A phenylalanine at the end of a helix, just before a glycine-rich loop, is the landmark of this site on nitrite reductase (NO-forming) from Bacteroidota. Facing it is a helical minibinder of 68 residues.

The target, possibly a single domain of the enzyme: MKQPLITSFCFLAMFSCQPKAEKESIANGKEVYITNCISCHQPDGQGIEGIYPSLLKSDDITRSQTERTVTLIQFGSGFEGGMKPIMLTDKEITDVINYIQNTWQNKAPFLTKTELKQF

The starting binder: SEEVREIRREVREYAKEKRQEVRELAKEHGKNSPETQEELKKLIEAYDILLAIDNGEPGPREKYEALL

Predicted complex (target, then binder):
Amino acid sequence: MKQPLITSFCFLAMFSCQPKAEKESIANGKEVYITNCISCHQPDGQGIEGIYPSLLKSDDITRSQTERTVTLIQFGSGFEGGMKPIMLTDKEITDVINYIQNTWQNKAPFLTKTELKQF
Amino acid sequence: SEEVREIRREVREYAKEKRQEVRELAKEHGKNSPETQEELKKLIEAYDILLAIDNGEPGPREKYEALL
Repeated sequence: MKQPLITSFCFLAMFSCQPKAEKESIANGKEVYITNCISCHQPDGQGIEGIYPSLLKSDDITRSQTERTVTLIQFGSGFEGGMKPIMLTDKEITDVINYIQNTWQNKAPFLTKTELKQF
Repeated sequence: SEEVREIRREVREYAKEKRQEVRELAKEHGKNSPETQEELKKLIEAYDILLAIDNGEPGPREKYEALL
């Protein structure tokens, strides 16, 4: 009994679990986005030039960029006239991040609620 | 390079500590207090330095020292 077969089986199980959880998070995040974000950032995430910035990134989103976005949601920008904090639960923040960061052209590793709490 | 890796780690550690500080100040004085807002601006700047590093922009050490 050798490791290669066991390793392959584990990889398949991991892939199966991850797509379902990702789909649920994105679907829930879309609801949060419609309720809390869409009026400024628009259905296509592009915002309004000169008023509300675009959420679209051409490159993969790094963990530090995710942390910045979470900070903006939780505390706002710290500038008058900038984004204000939005009262969301940790689950709602997690899900809306996953929606924003994996919708349109955006790509990022999925955020878990556990990872969010460690921010 | 090793220099970039080192400054990235330093700025990430700074941001982690600052985020905890902002969280504590918000609980104690409120999110809109001058104390919370002052440190929040530093936290956002630290994340902007990390973005600049990720984009290959020059001079991250200088940016970090100006933040301090």

Nothing here is measured: the structures and binding effects are a prediction model's guesses, presumably sensible ones. Each candidate alters the template, meaning the best design so far. All residues mentioned up to position 54 are the binder's, and those from 62 onward are the target's.

D48, on the binder's second helix, forms a salt bridge with target R68. Is D48→Q one to keep or toss? Toss; predicted binding worsens. Glutamine only grazes R68, which suggests that a neutral amide cannot stand in for the negative charge.

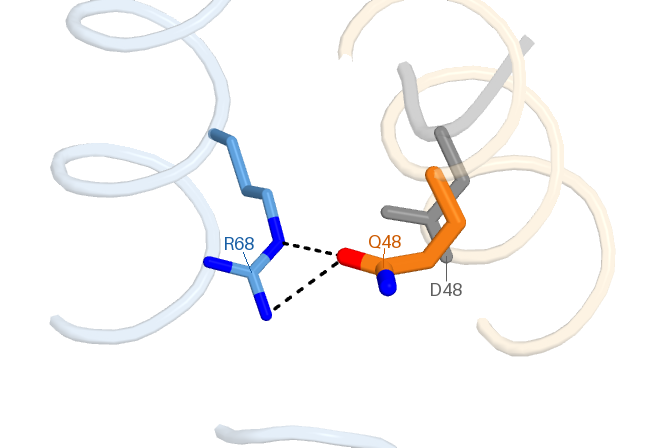
D48→Q beside target R68, with the old side chain gray, the new one orange and target residues blue. In every panel, a dashed line is a polar contact in that particular model; the text goes by what most predictions agree on, which may be fewer bonds.

Y47, on the same helix, lies against target E67 and R68 and hydrogen-bonds to E67. What is the impact of Y47→V on binding strength? Computed strength falls sharply. The model cannot place the valine with confidence, but so short a side chain probably fails to reach along the target helix.

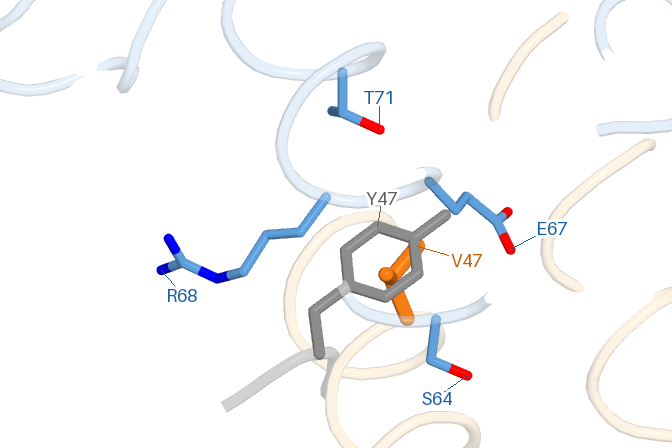
Y47→V with target S64, E67, R68 and T71.

Q37, early in the second helix, has no lasting contact with the target. Is complex formation favoured or disfavoured by Q37→M? Favoured, in the prediction, and this candidate becomes the template. Methionine rests against target G78 and F79, plausibly adding nonpolar contact with the loop. Elsewhere, binder R19 trades its salt bridge with E67 for hydrogen bonds to T71 and Q74.

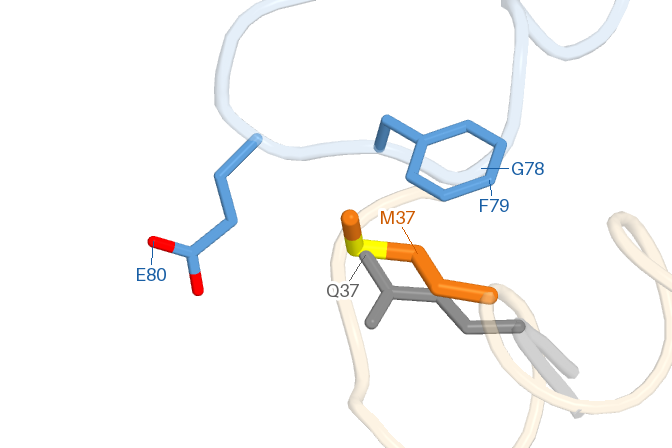
Q37→M with target G78, F79 and E80.

I44, midway along the second helix, nestles against target T71 and L72. Does I44→N improve or worsen binding? It is predicted to worsen it. Asparagine hydrogen-bonds to the S77 backbone, while binder Y47 loses its bond to E67. The new polar contact apparently cannot repay the lost hydrophobic packing.

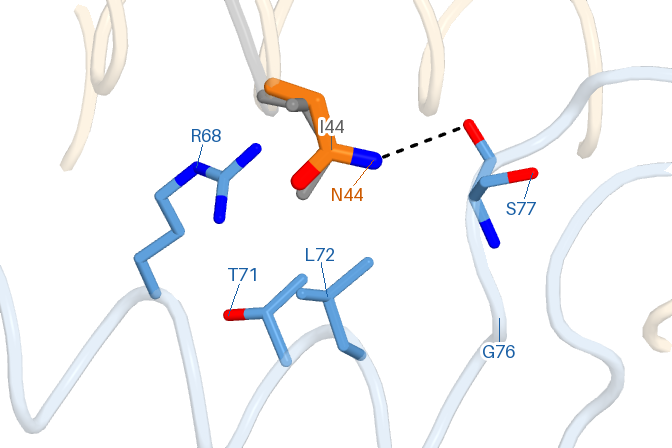
I44→N with target T71, L72 and S77.

K41, on the second helix, leans on target G78 and F79. Should K41→R be kept or tossed? Kept; modelled binding improves, and the template takes it up. Arginine preserves both contacts and adds a hydrogen bond to the G78 backbone, which its longer reach may allow. Binder R12 also regains a bond to target S64.

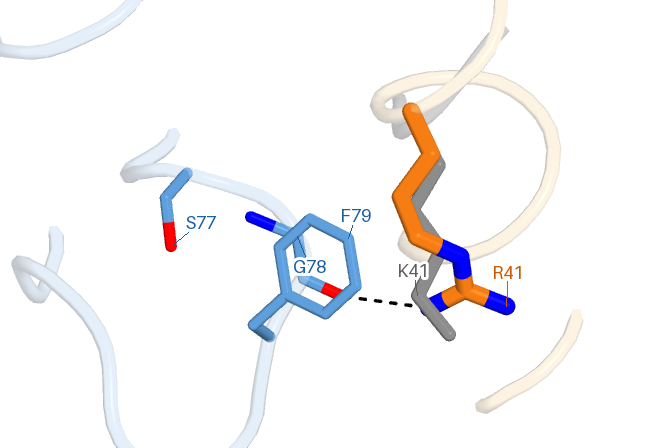
K41→R with target S77, G78 and F79.

M37 now touches target G78, F79 and E80. What does M37→R do to binding strength? Predicted strength is about the same, so methionine stays. Arginine retains G78, gives up F79 and forms a salt bridge with E80, seemingly an even exchange of packing for charge pairing.

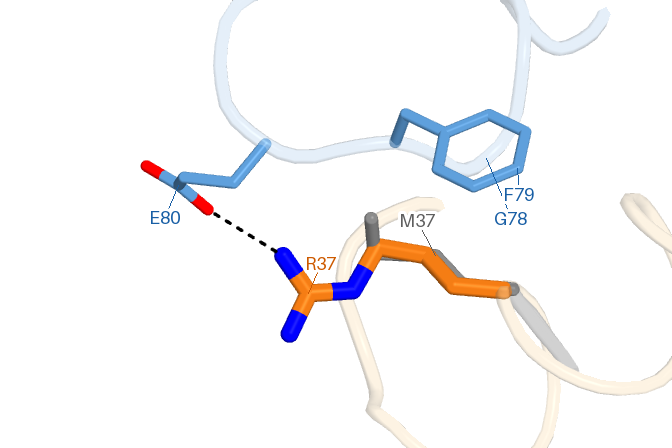
M37→R with target G78, F79 and E80.

R23, on the first helix, hydrogen-bonds to the backbone of target F119; on the second, D48 pairs with R68 and D54 brushes T62. Do R23→N, D48→N and D54→G together favour or disfavour the complex? They disfavour it in the model, and none is retained. N23 only skims F75, N48 hydrogen-bonds to R68 without a salt bridge, G54 makes no stable contact, and binder R12 lets go of S64. Losing the charge at 48 may matter, as with glutamine, but the blame cannot be apportioned.

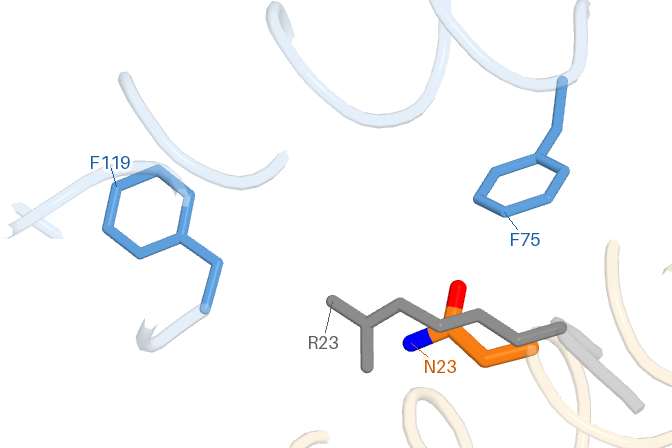
R23→N with target F75 and F119.

K31, in the loop between the binder's first two helices, hydrogen-bonds to the backbone of target Q74 and lies across F75 and P85. Is binding better or worse with K31→P? Much worse, by the prediction. Proline hardly reaches P85, and binder R12 loses its bond to S64. The missing contacts are a likely cause, and proline's rigid ring may also distort the loop.

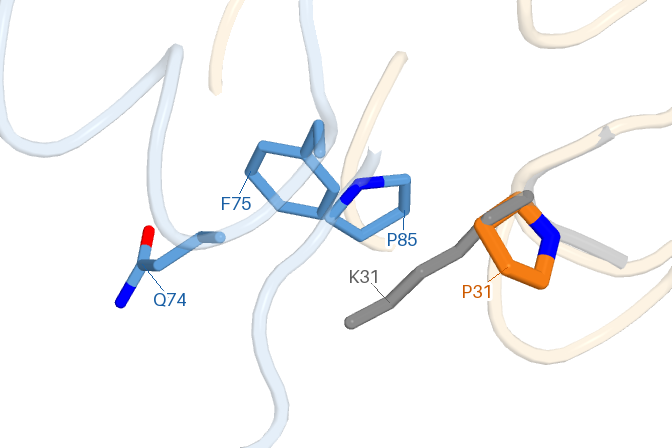
K31→P with target Q74, F75 and P85.

R19, on the first helix, rests on target F119. R19→H: keep or toss? Toss; computed binding worsens greatly. Histidine still meets F119, so the contacts do not explain the drop.

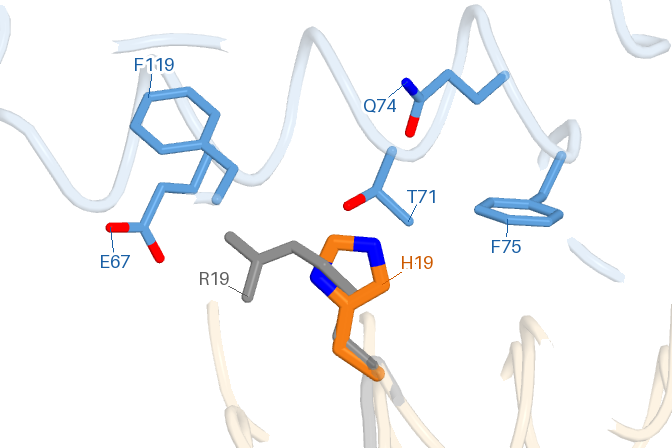
R19→H with target E67, T71, Q74, F75 and F119.

With R19 still against target F119 in the template, how does R19→M affect binding strength? Predicted strength decreases, though less than with histidine. Methionine settles on T71 instead. A long, flexible chain perhaps mimics arginine better than a ring does, while still lacking its charged, hydrogen-bonding tip.

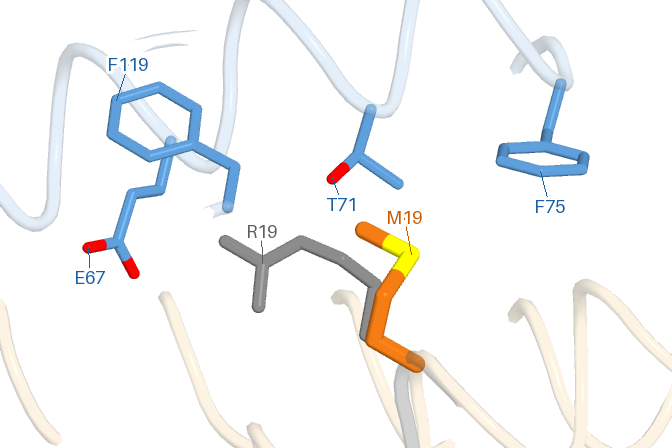
R19→M with target E67, T71, F75 and F119.

Y47 currently lies along target E67 and R68. Is association favoured or disfavoured by Y47→S? Strongly disfavoured, according to the model. Serine touches only R68, and binder I44 slips from T71 and L72 to S77. As with valine, a small residue seems unable to fill the space, and tyrosine may also help seat its neighbour.

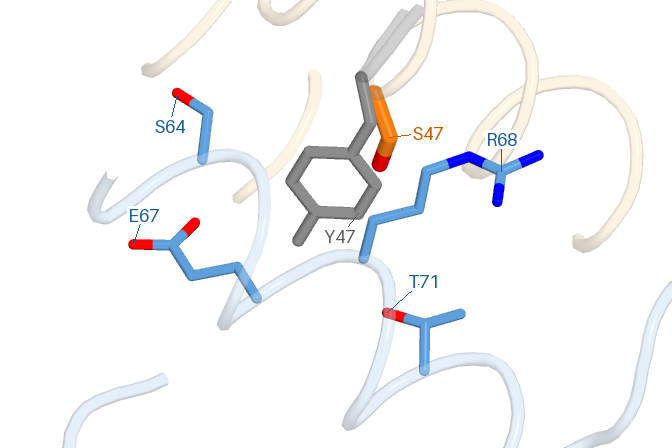
Y47→S with target S64, E67, R68 and T71.

L51, late in the second helix, contacts target S64 and Q65. Does L51→Q help or harm binding? Neither; the prediction looks neutral, and the template is unchanged. Glutamine lies against Q65 and hydrogen-bonds to it, while binder Y47 picks up S64. This polar patch appears to accept either kind of side chain.

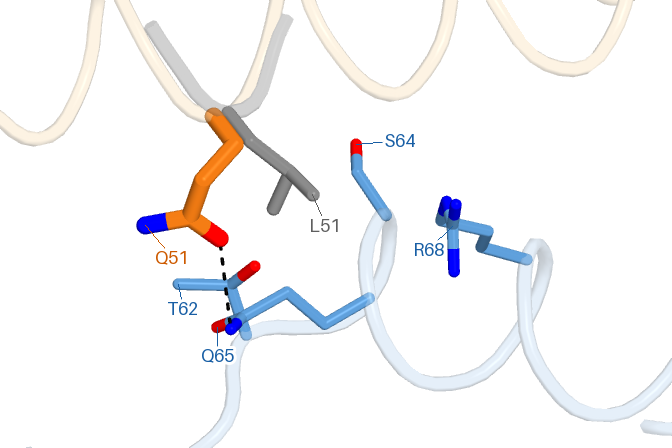
L51→Q with target T62, S64, Q65 and R68.

Y47 remains against target E67 and R68. Is Y47→R worth keeping? No; expected binding worsens, though less than with valine or serine. Arginine holds both contacts, forms a salt bridge with E67 and hydrogen-bonds to T71. However, target F75 exchanges binder A26 and K31 for R19 and L43, and R23 loses its bond to F119. Length probably recovers part of tyrosine's role, without the fit of its flat ring.

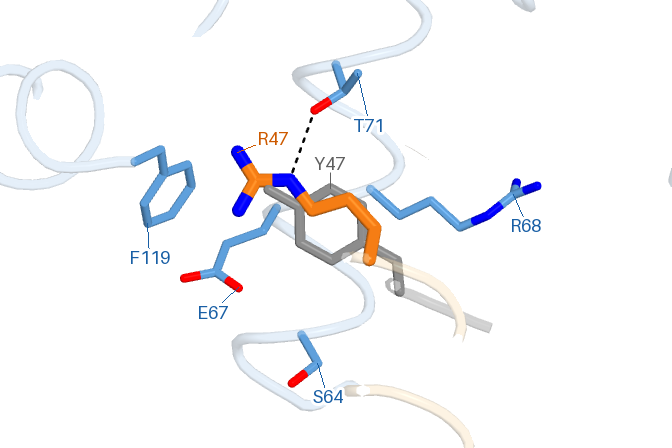
Y47→R with target E67, R68, T71 and F119.

I44 now sits against target R68, T71 and L72. What effect does I44→L have on binding strength? Computed strength increases, and leucine enters the template. It keeps T71 and L72 and touches S77 in place of R68. Asparagine also reaches S77, so the gain likely comes from staying hydrophobic with better-fitting branching.

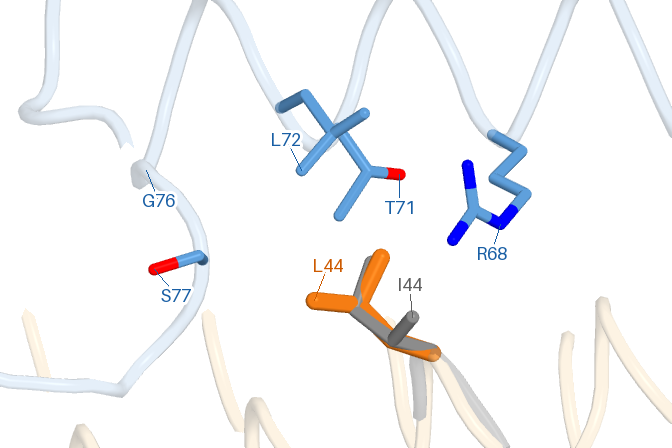
I44→L with target R68, T71, L72 and S77.

K31 bonds to the backbone of target Q74 and covers F75 and P85, its loop neighbour N32 grazes P85, and L51 touches Q65. Is the complex favoured or disfavoured by K31→Y, N32→Q and L51→I together? Favoured, as modelled, and all three join the template. Y31 spreads over F75, P85 and M87, Q32 lightly brushes K84 and P85, and I51 meets S64, Q65 and R68. Binder L40 gains G76 and D54 bonds to S64, while R23 loses its F119 bond and M37 leaves F79. Broader packing may explain the gain, but no single replacement can claim it.

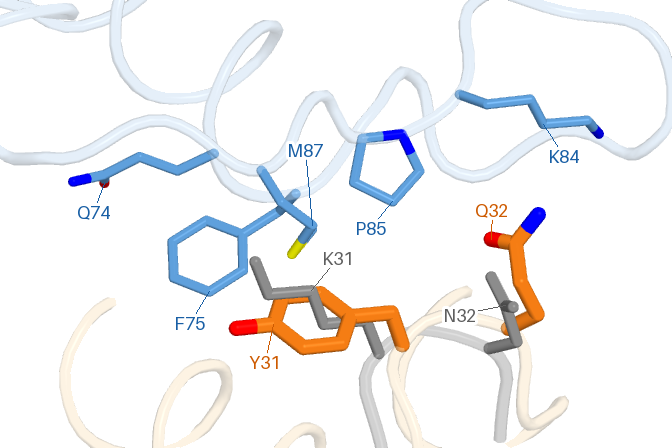
K31→Y and N32→Q with target Q74, F75, K84, P85 and M87.

L40, on the second helix, fits against the target stretch from F75 to G78. Does L40→H strengthen or weaken binding? It weakens predicted binding severely, so leucine stays. Histidine touches the same stretch and adds hydrogen bonds to the G76 and G78 backbone, yet binder Y47 loses T71 and I51 loses R68. Burying a polar ring may cost more than those bonds return, and may shift the helix.

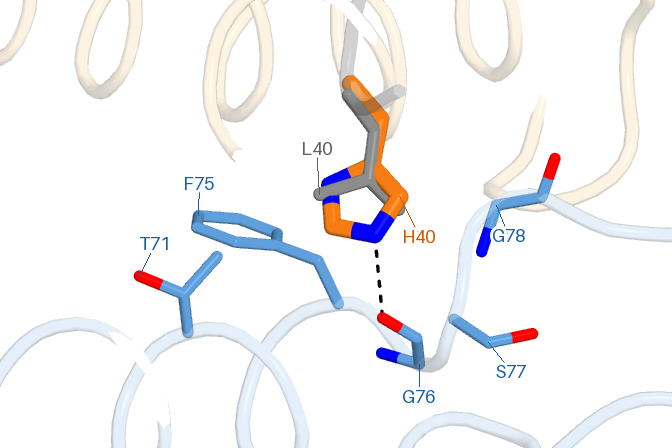
L40→H with target F75, G76, S77 and G78.

The best design overall carries K31→Y, N32→Q, Q37→M, K41→R, I44→L and L51→I. It is predicted to bind far better than the start, with a confidently modelled interface.

Its sequence: SEEVREIRREVREYAKEKRQEVRELAKEHGYQSPETMEELRKLLEAYDILIAIDNGEPGPREKYEALL

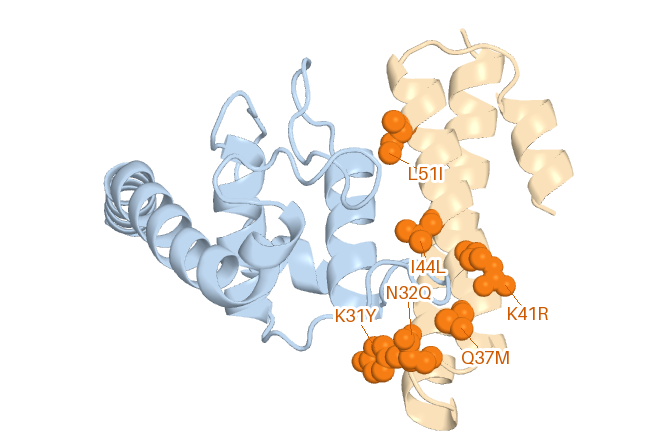
The final complex, with the target pale blue, the binder pale orange and side chains that differ from the start as orange spheres.

The predictions favour a binder with a hydrophobic centre on its second helix: leucine at 40 against target F75 to G78, leucine at 44 against T71 and L72, and tyrosine at 47 along E67 and R68. Around that centre they prefer a negative charge at 48 for R68, arginine at 41 for the G78 backbone, and arginine at 19 near T71, Q74 and F119. Position 37 suits a long side chain, either methionine or arginine, and 51 is tolerant. Tyrosine at 31 fits over F75, P85 and M87, though it is tested only alongside other replacements.

The predictions argue against small residues at 47, proline at 31, neutralising 48, and histidine or methionine at 19. They also disfavour the polar side chains tried at 40 and 44, even though these offer the target new hydrogen bonds.